Pathogenesis-related protein 1 is a protein of flowering plants, associated with their defense against infection. Here it is the target of a 92-residue minibinder.

The site centers on an exposed β-strand bearing a tryptophan. Around it lie a helix presenting an arginine and a methionine, and loops carrying two histidines and another arginine.

Target sequence: MFAVLVGALVLPSKAQDSPQDFVNAHNQARSAVGVGPIQWDERVAAYARSYANQRRGDCRLVHSGGPYGENLAWGSGDLSGVRAVNMWVNEKANYNYALNTCNGVCGHYTQVVWRKSVRLGCAKVRCNNGGTIIVCSYDPPGNFNNEKPY

Starting binder sequence: MQKVKILMATEDSMIYRNARGQDVTVPIAAMVAALASATGDDPDRIRDHLLRAIDAGKMSGILNAAHARDGDREPSRATLRDMRRRILEAAR

The predicted pose of the binder on its target:
Amino acid sequence: MFAVLVGALVLPSKAQDSPQDFVNAHNQARSAVGVGPIQWDERVAAYARSYANQRRGDCRLVHSGGPYGENLAWGSGDLSGVRAVNMWVNEKANYNYALNTCNGVCGHYTQVVWRKSVRLGCAKVRCNNGGTIIVCSYDPPGNFNNEKPY
Amino acid sequence: MQKVKILMATEDSMIYRNARGQDVTVPIAAMVAALASATGDDPDRIRDHLLRAIDAGKMSGILNAAHARDGDREPSRATLRDMRRRILEAAR
């Protein structure tokens, strides 16, 4: 009750980009398909931060080529972390679980719900040109051919 | 009437707001295929240039120019060739 009176100072008027925001958005999608939760890992997050910072100069949607699974998102201005995760999860509409096939693009969704990926780290940077790049890294990596995500 | 605006993208899709205020998801592969068919260009090179134009923040202007030519209809071959020219320029 009293938190409501201070709520103007705690109301979410800022972008939802905390480690917990990224984890919660992933775990909503994972729980919807019976997959165990993913957890924040600071080593994986440090990797994602380092790579996101490398992209600040050009905002390029180019994978790092490192040892983790990886989802990328770009925004023309600010882009919240939760909105980026939701964009990846919305690819579920293209995914046929029974056949393990994709009509169009679904690889960001399958990485989000990849059961064997148990460690997550994400980062967001505002690029020099005004755009936003968001990197999430996954350990172990997912999306192996001929393996269902769950 | 709203101008067309790219809101967000992955390496595989872009989401833009059309002139009617609706959010539209476009697979990058579909745009690449349309451009390559209209121009005869290498799809892999078109994809790279398209992603560079997105990342540089220039695709909104290119989409507005296409909308000015063809409205809400599927782009004509002439429009696709104009889009390709603008994408190449933006990717420099």
């Amino acid at each position: 009750m009293f938190a409501v009176l201070v709520g103007a100072l705690v109301l979410p008027s800022k972008a939802q980009d905390s480690p917990q925001d990224f984890v919660n958005a992933h775990n909503q999608a994972r729980s919807a398909v019976g997959v165990g939760p993913i957890q924040w890992d600071e080593r994986v997050a440090a990797y994602a931060r380092s790579y996101a910072n490398q992209r600040r100069g050009d905002c390029r949607l180019v994978h790092s080529g490192g040892p983790y699974g990886e989802n990328l998102a770009w925004g023309s201005g600010d882009l919240s972390g939760v909105r980026a995760v939701n964009m990846w999860v919305n690819e579920k509409a293209n995914y046929n679980y029974a056949l393990n096939t994709c009509n169009g693009v679904c690889g960001h969704y399958t990485q989000v719900v990849w059961r064997k990926s148990v460690r997550l780290g994400c980062a967001k940077v505002r690029c020099n040109n005004g755009g936003t790049i968001i990197v999430c890294s996954y350990d172990p990596p997912g999306n192996f051919n001929n393996e269902k995500p769950y | 009437m709203q101008k067309v605006k790219i809101l967000m993208a992955t390496e595989d899709s872009m989401i833009y707001r059309n002139a009617r205020g609706q959010d539209v998801t476009v697979p990058i592969a579909a745009m690449v295929a349309a451009l390559a068919s209209a121009t005869g260009d290498d799809p892999d090179r078109i994809r790279d240039h398209l992603l560079r134009a997105i990342d540089a923040g220039k695709m909104s202007g290119i989409l507005n120019a296409a909308h000015a030519r063809d409205g809400d209809r599927e782009p004509s071959r002439a429009t696709l060739r104009d889009m390709r020219r603008r994408i190449l320029e933006a990717a420099r």

The binder's first strand pairs with the target's backbone at W74 and S76, and the loop that follows reaches target H63 and H108. The binder's second helix lies against the target loop around R60.

Nothing here has been tested at the bench: the structures and all effects on binding are a model's predictions. Each candidate makes one replacement in the parent sequence, meaning the best binder so far, and is compared with it.

## Candidate 1: E11F

Binder E11, in the loop after the first strand, hydrogen-bonds to target H63 and H108 and rests against H63. Would the E11F variant outcompete the parent sequence for the target?

Prediction: No, plausibly it would lose by a wide margin. The model cannot place this binder with confidence. Phenylalanine cannot make the glutamate's hydrogen bonds, and its ring probably suits this polar spot poorly.

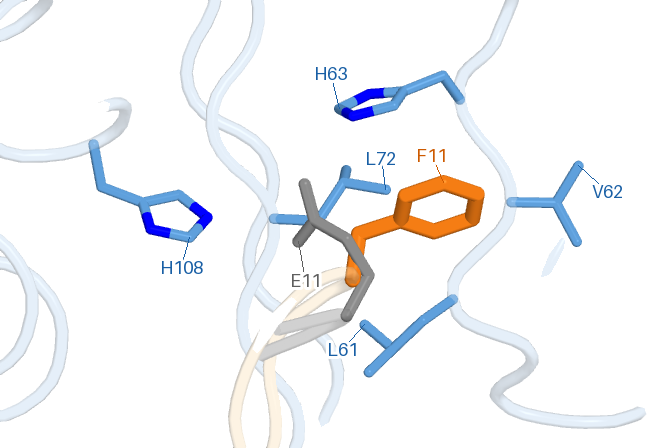
E11F, with the old side chain in gray, the new one in orange, and target L61, V62, H63, L72 and H108 in blue. These views use one predicted model apiece and draw its polar contacts as dashes; a bond that most other predictions lack is treated as absent in the text.

## Candidate 2: D23E

D23, on the binder's third strand, has no lasting contact with the target. Does D23E make a better binder, a worse one or an equivalent one?

Prediction: A better binder. E23 forms a salt bridge with target R83, probably because the extra methylene brings the same negative charge within reach. D23E joins the parent sequence.

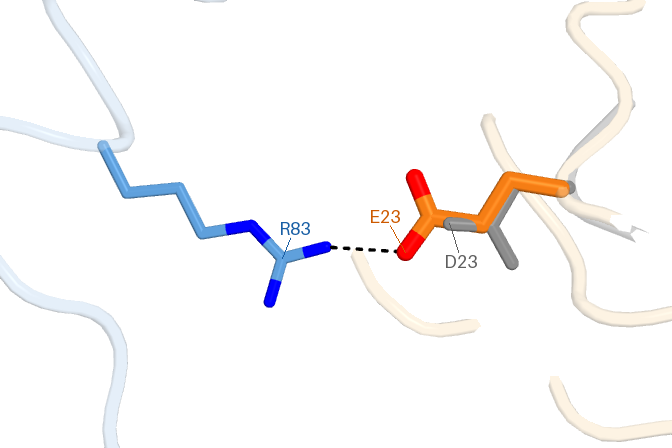
D23E beside target R83.

## Candidate 3: L7Q

L7, on the binder's first strand, shares a backbone hydrogen bond with target S76. If we make L7Q, do we lose predicted affinity?

Prediction: Yes, it falls sharply. Q7 keeps that bond, so the contacts do not explain the loss. Leucine may help hold the strand in place through hydrophobic packing that polar glutamine cannot supply.

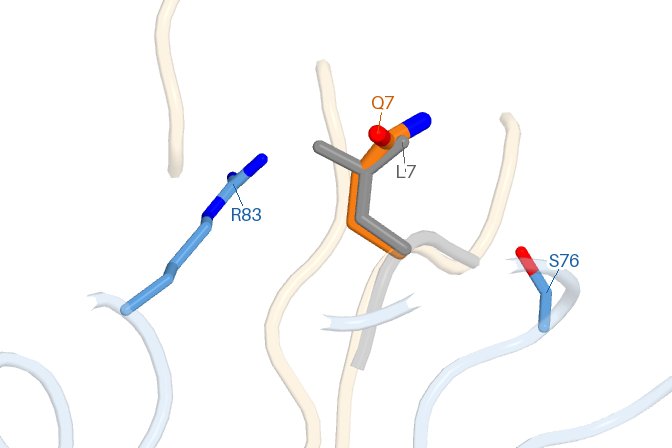
L7Q with target S76 and R83.

## Candidate 4: I6V

On the same strand, binder I6 leans on target W74 and hydrogen-bonds through its backbone to target S76. Would I6V be a stronger or a weaker candidate for binding?

Prediction: Stronger, it seems. V6 makes the same contacts, leaving the cause unclear, though a side chain one carbon smaller may settle more easily against the ring. I6V is carried forward.

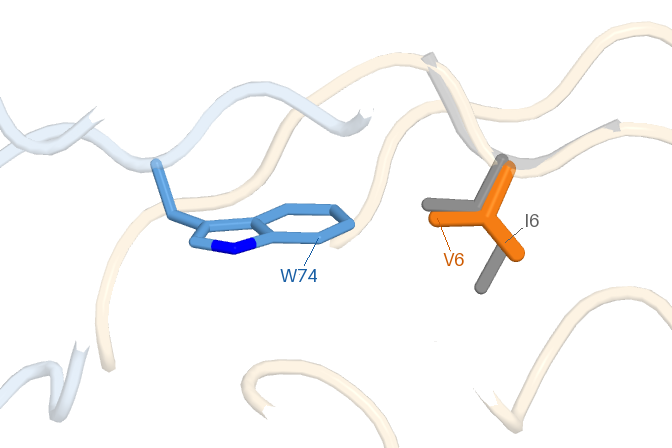
I6V next to target W74.

## Candidate 5: M8E

M8 extends from the binder's first strand to touch target L79, R83 and M87. Can M8E be regarded as beneficial for engaging the target?

Prediction: No, it is inconsequential. E8 still touches L79 and M87 and forms a salt bridge with R83, while binder T10 loses contact with M87. The new charge pair may only offset the lost packing, and M8 stays.

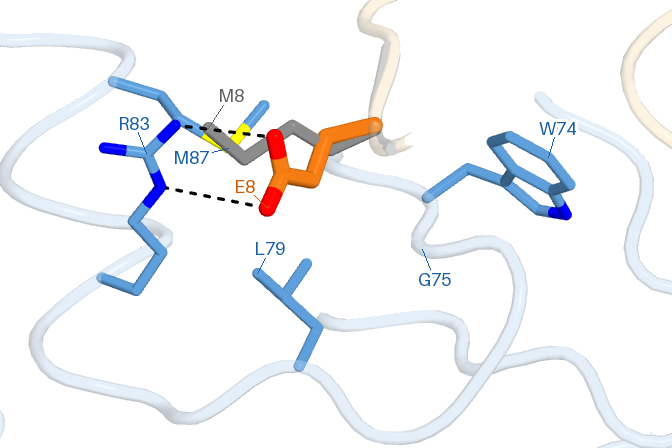
M8E among target W74, G75, L79, R83 and M87.

## Candidate 6: G57L

G57, in the loop after the binder's second helix, only grazes target W74. Would the G57L variant outcompete the parent sequence?

Prediction: Plausibly not; they look evenly matched. L57 reaches target W74, S76 and N129, but the added contact may be paid for in strain, since glycine adopts loop shapes that leucine finds difficult. The glycine is retained.

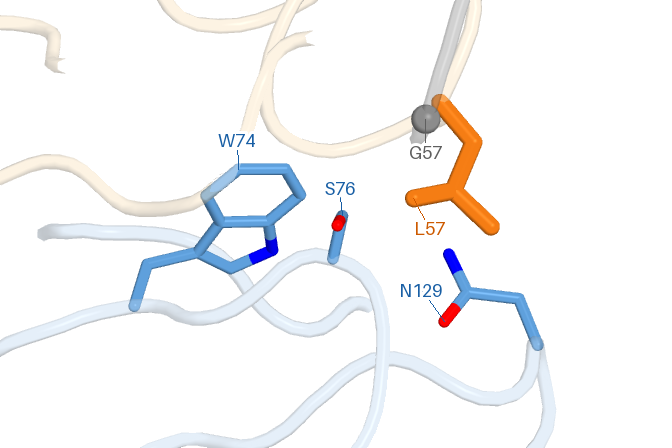
G57L with target W74, S76 and N129.

## Candidate 7: M8V

Binder M8 lies against the patch formed by target L79, R83 and M87. Is the M8V variant a better, worse or equivalent binder?

Prediction: A worse binder. V8 touches the same residues, so no missing partner accounts for the result. Valine branches right beside the backbone, and that shape may fit here less well than a flexible, unbranched chain.

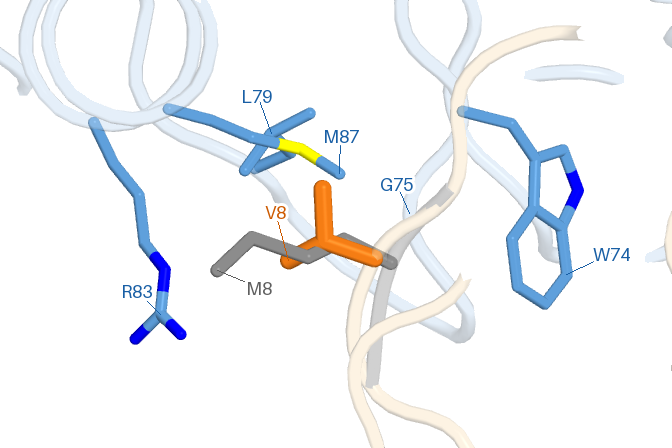
M8V among target W74, G75, L79, R83 and M87.

## Candidate 8: D55S

D55, on the binder's second helix, sits against target C59, R60 and L61. It forms a salt bridge with R60 and a hydrogen bond to the L61 backbone, while its own backbone bonds to target N129. Does D55S cost us predicted affinity?

Prediction: No, we gain it. S55 gives up the salt bridge and the L61 contacts, hydrogen-bonding to the C59 backbone instead. It still touches C59 and R60 and keeps the N129 bond.

A small, neutral hydroxyl may be easier to tuck against this loop than a carboxylate, which is costly to strip of water. D55S enters the parent sequence.

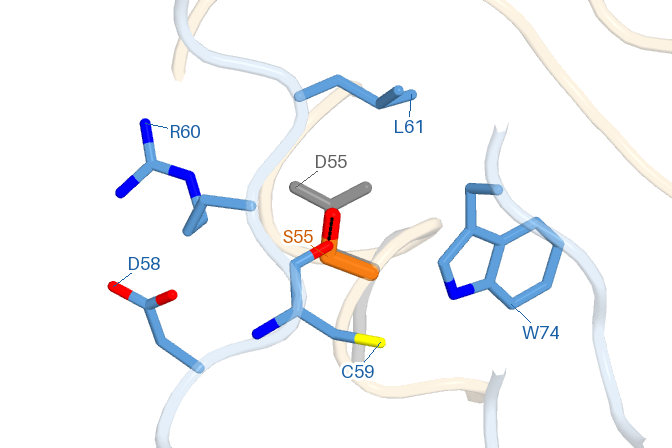
D55S with target D58, C59, R60, L61 and W74.

## Candidate 9: A9F

A9, on the binder's first strand, pairs backbone to backbone with target W74. Would A9F be a stronger or a weaker candidate for binding?

Prediction: Much weaker, it seems. F9 keeps that bond and adds packing against target L61 and W74, but binder L7 loses a hydrogen bond from its backbone to target S76. The bulky ring probably pushes the paired strands out of position.

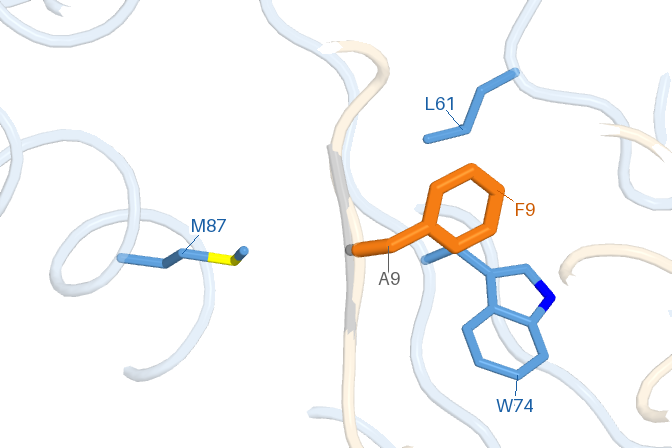
A9F near target L61, W74 and M87.

## Candidate 10: M8A

The long side chain of binder M8 spans target L79, R83 and M87. Does shortening it with M8A benefit engagement of the target?

Prediction: No, it makes little difference, and M8 remains. A8 touches only M87, and binder T10 loses its contact with that residue. With alanine and glutamate both tolerated, valine's trouble seems more a matter of branching than of short reach.

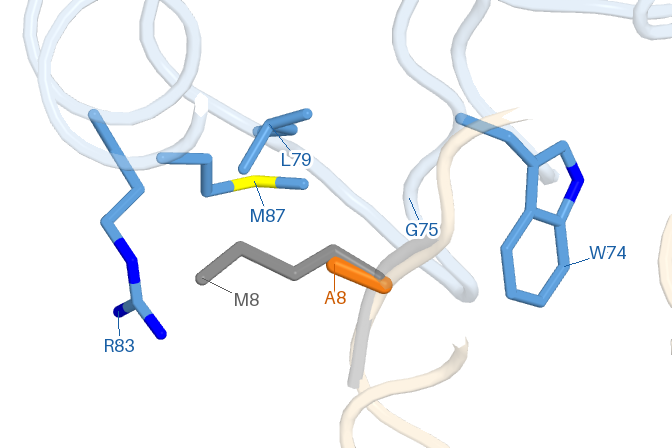
M8A among target W74, G75, L79, R83 and M87.

## Candidate 11: R52D

R52, on the binder's second helix, rests against target R60, putting like charges close together. Would the R52D variant outcompete the parent sequence?

Prediction: Plausibly not; the two look level. D52 forms a salt bridge with R60, but binder D48 loses its own bridge to that arginine. The target appears simply to trade partners, and the replacement is not kept.

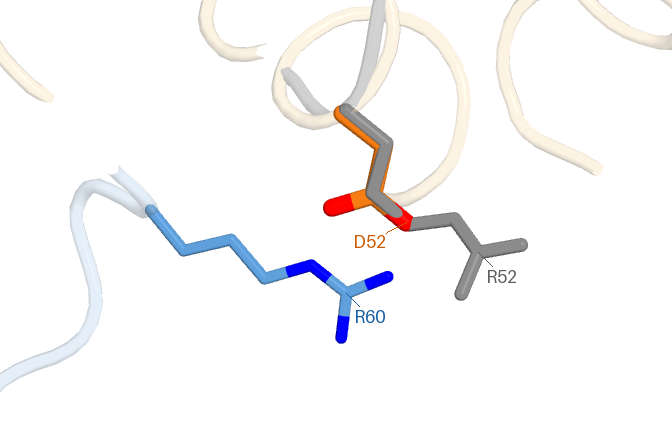
R52D beside target R60.

## Candidate 12: D12E

Binder loop residue D12 lies against target V105 and H108. How does D12E rate as a binder: better, worse or equivalent?

Prediction: Equivalent. E12 touches the same pair, so the extra length apparently finds no new partner. The parent sequence keeps D12.

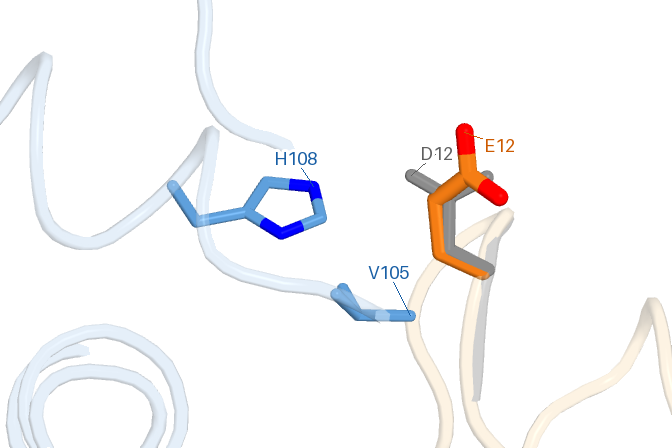
D12E with target V105 and H108.

## Candidate 13: A56T

A56, at the end of the binder's second helix, just brushes target N129. If we make A56T, do we lose predicted affinity?

Prediction: No, it holds about steady. T56 makes the same glancing contact, suggesting that this position is too peripheral for the added hydroxyl and methyl to matter. A56 stays.

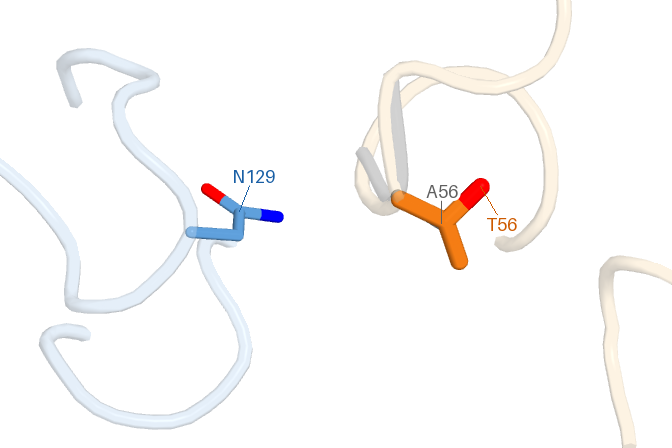
A56T near target N129.

## Candidate 14: I54Y

I54, on the binder's second helix, nestles against target W74. Would I54Y be a stronger or a weaker candidate for binding?

Prediction: Weaker, it seems. Although larger, Y54 hardly meets W74. Its flat, rigid ring probably cannot fill the space that isoleucine occupies against the tryptophan.

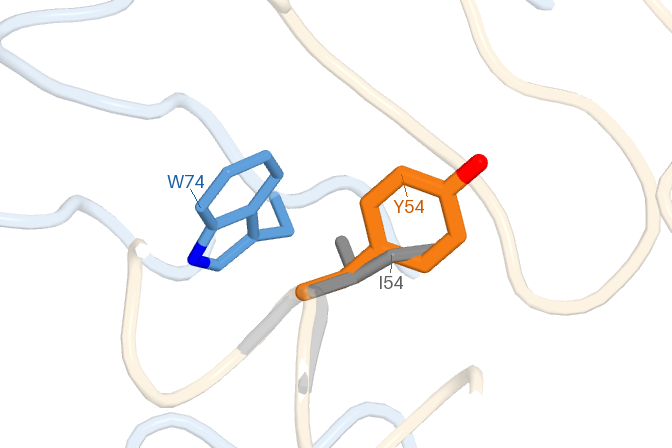
I54Y beside target W74.

## Candidate 15: M59F

M59, on the binder's third helix, makes no consistent contact with the target. Can M59F be counted as beneficial for binding?

Prediction: No, it is inconsequential. F59 does not engage the target either, and the binder seems to accommodate either hydrophobic side chain. The parent sequence is unchanged.

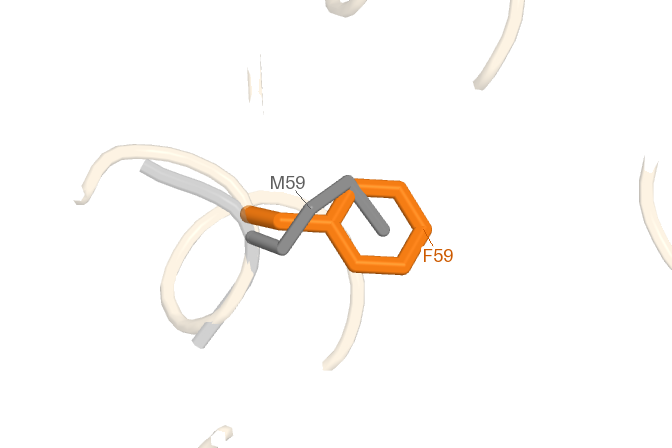
M59F, with no target residue close enough to be drawn.

## Candidate 16: A9L

Binder A9 carries just a methyl group where its backbone pairs with target W74. Would the A9L variant outcompete the parent sequence?

Prediction: No, plausibly it would lose heavily. L9 keeps the backbone bond and presses against target L61 and W74. Elsewhere, binder L7 loses a hydrogen bond to target S76, binder E11 stops packing against target H63, and binder S55 slips off target R60. As with phenylalanine, added bulk seems to unsettle the wider interface.

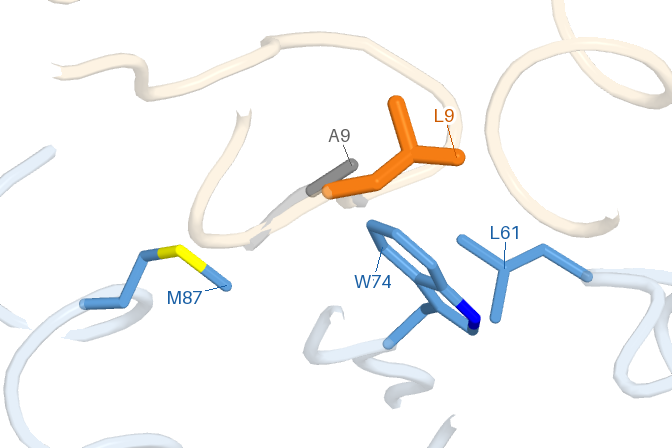
A9L near target L61, W74 and M87.

## Candidate 17: I54F

Binder I54 sets a branched aliphatic side chain against target W74. Does I54F give a better, worse or equivalent binder?

Prediction: A worse binder. F54 only skims W74. Phenylalanine lacks tyrosine's hydroxyl yet fares similarly, which points to the ring's shape as the likely problem in both.

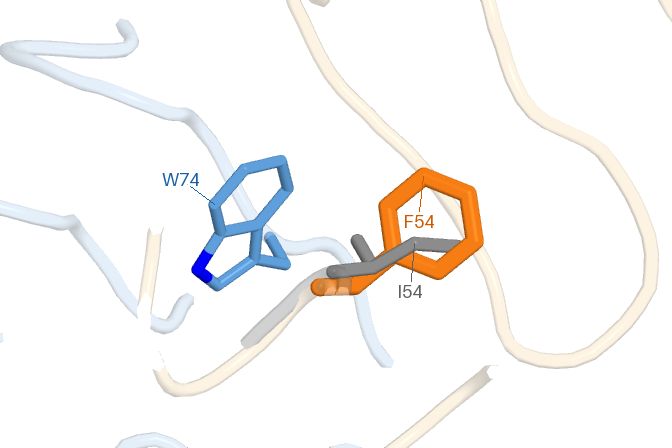
I54F beside target W74.

## Candidate 18: K5I

K5, on the binder's first strand, has only a faint contact with target S76. Do we give up predicted affinity with K5I?

Prediction: No, it is about the same. I5 has no persistent target contact, which suggests that the lysine's touch contributes little. K5 is retained.

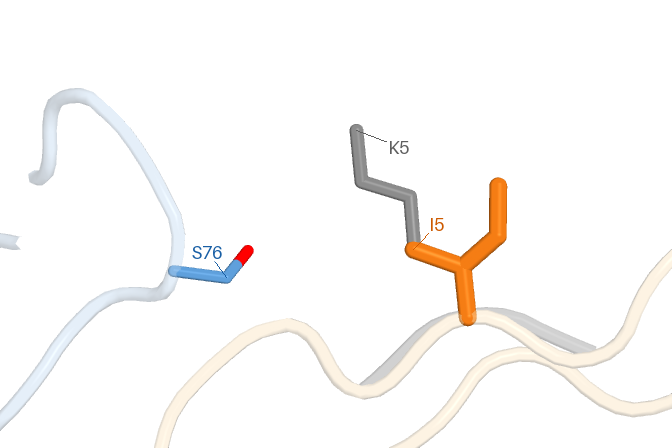
K5I near target S76.

## The resulting design

The best design overall carries I6V, D23E and D55S, and it is predicted to bind far better than the starting sequence.

Final binder sequence: MQKVKVLMATEDSMIYRNARGQEVTVPIAAMVAALASATGDDPDRIRDHLLRAISAGKMSGILNAAHARDGDREPSRATLRDMRRRILEAAR

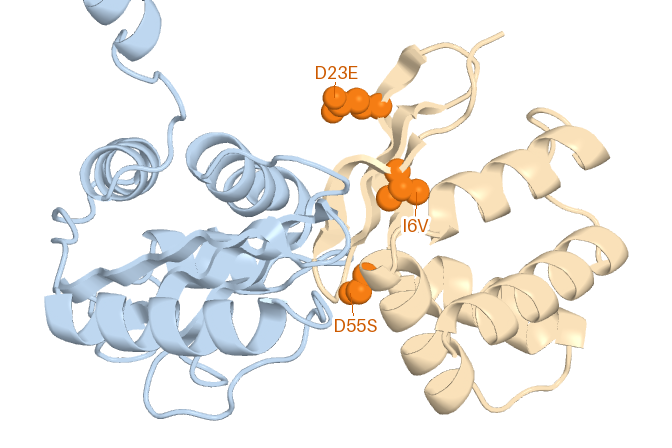
The whole final complex, with the target in pale blue, the binder in pale orange, and the I6V, D23E and D55S side chains as orange spheres.

## What this target wants

The predictions favor a binder whose positions 6 to 9 pair closely with the target at W74 and S76. Alanine suits position 9, where leucine and phenylalanine add local contact but disturb the pairing. Leucine is strongly preferred to glutamine at 7, although the contacts do not show why. Position 8 accepts methionine, glutamate or alanine, but does worse with valine.

Against the ring of target W74, the model favors compact aliphatic side chains: valine at binder position 6 and isoleucine at 54, where aromatic rings lose most of the contact.

Around this core, the predictions reward well-placed polar groups on the binder. Glutamate at 11 bonds to target H63 and H108, glutamate at 23 reaches target R83, and serine at 55 meets the backbone of target C59. Binder D48 already pairs with target R60, and another acid at 52 adds nothing. The replacements tried at binder positions 5, 12, 56, 57 and 59 also matter little.

The changes to avoid most, by these predictions, are bulk at binder position 9, a polar glutamine at 7, and an aromatic ring in place of the glutamate at 11.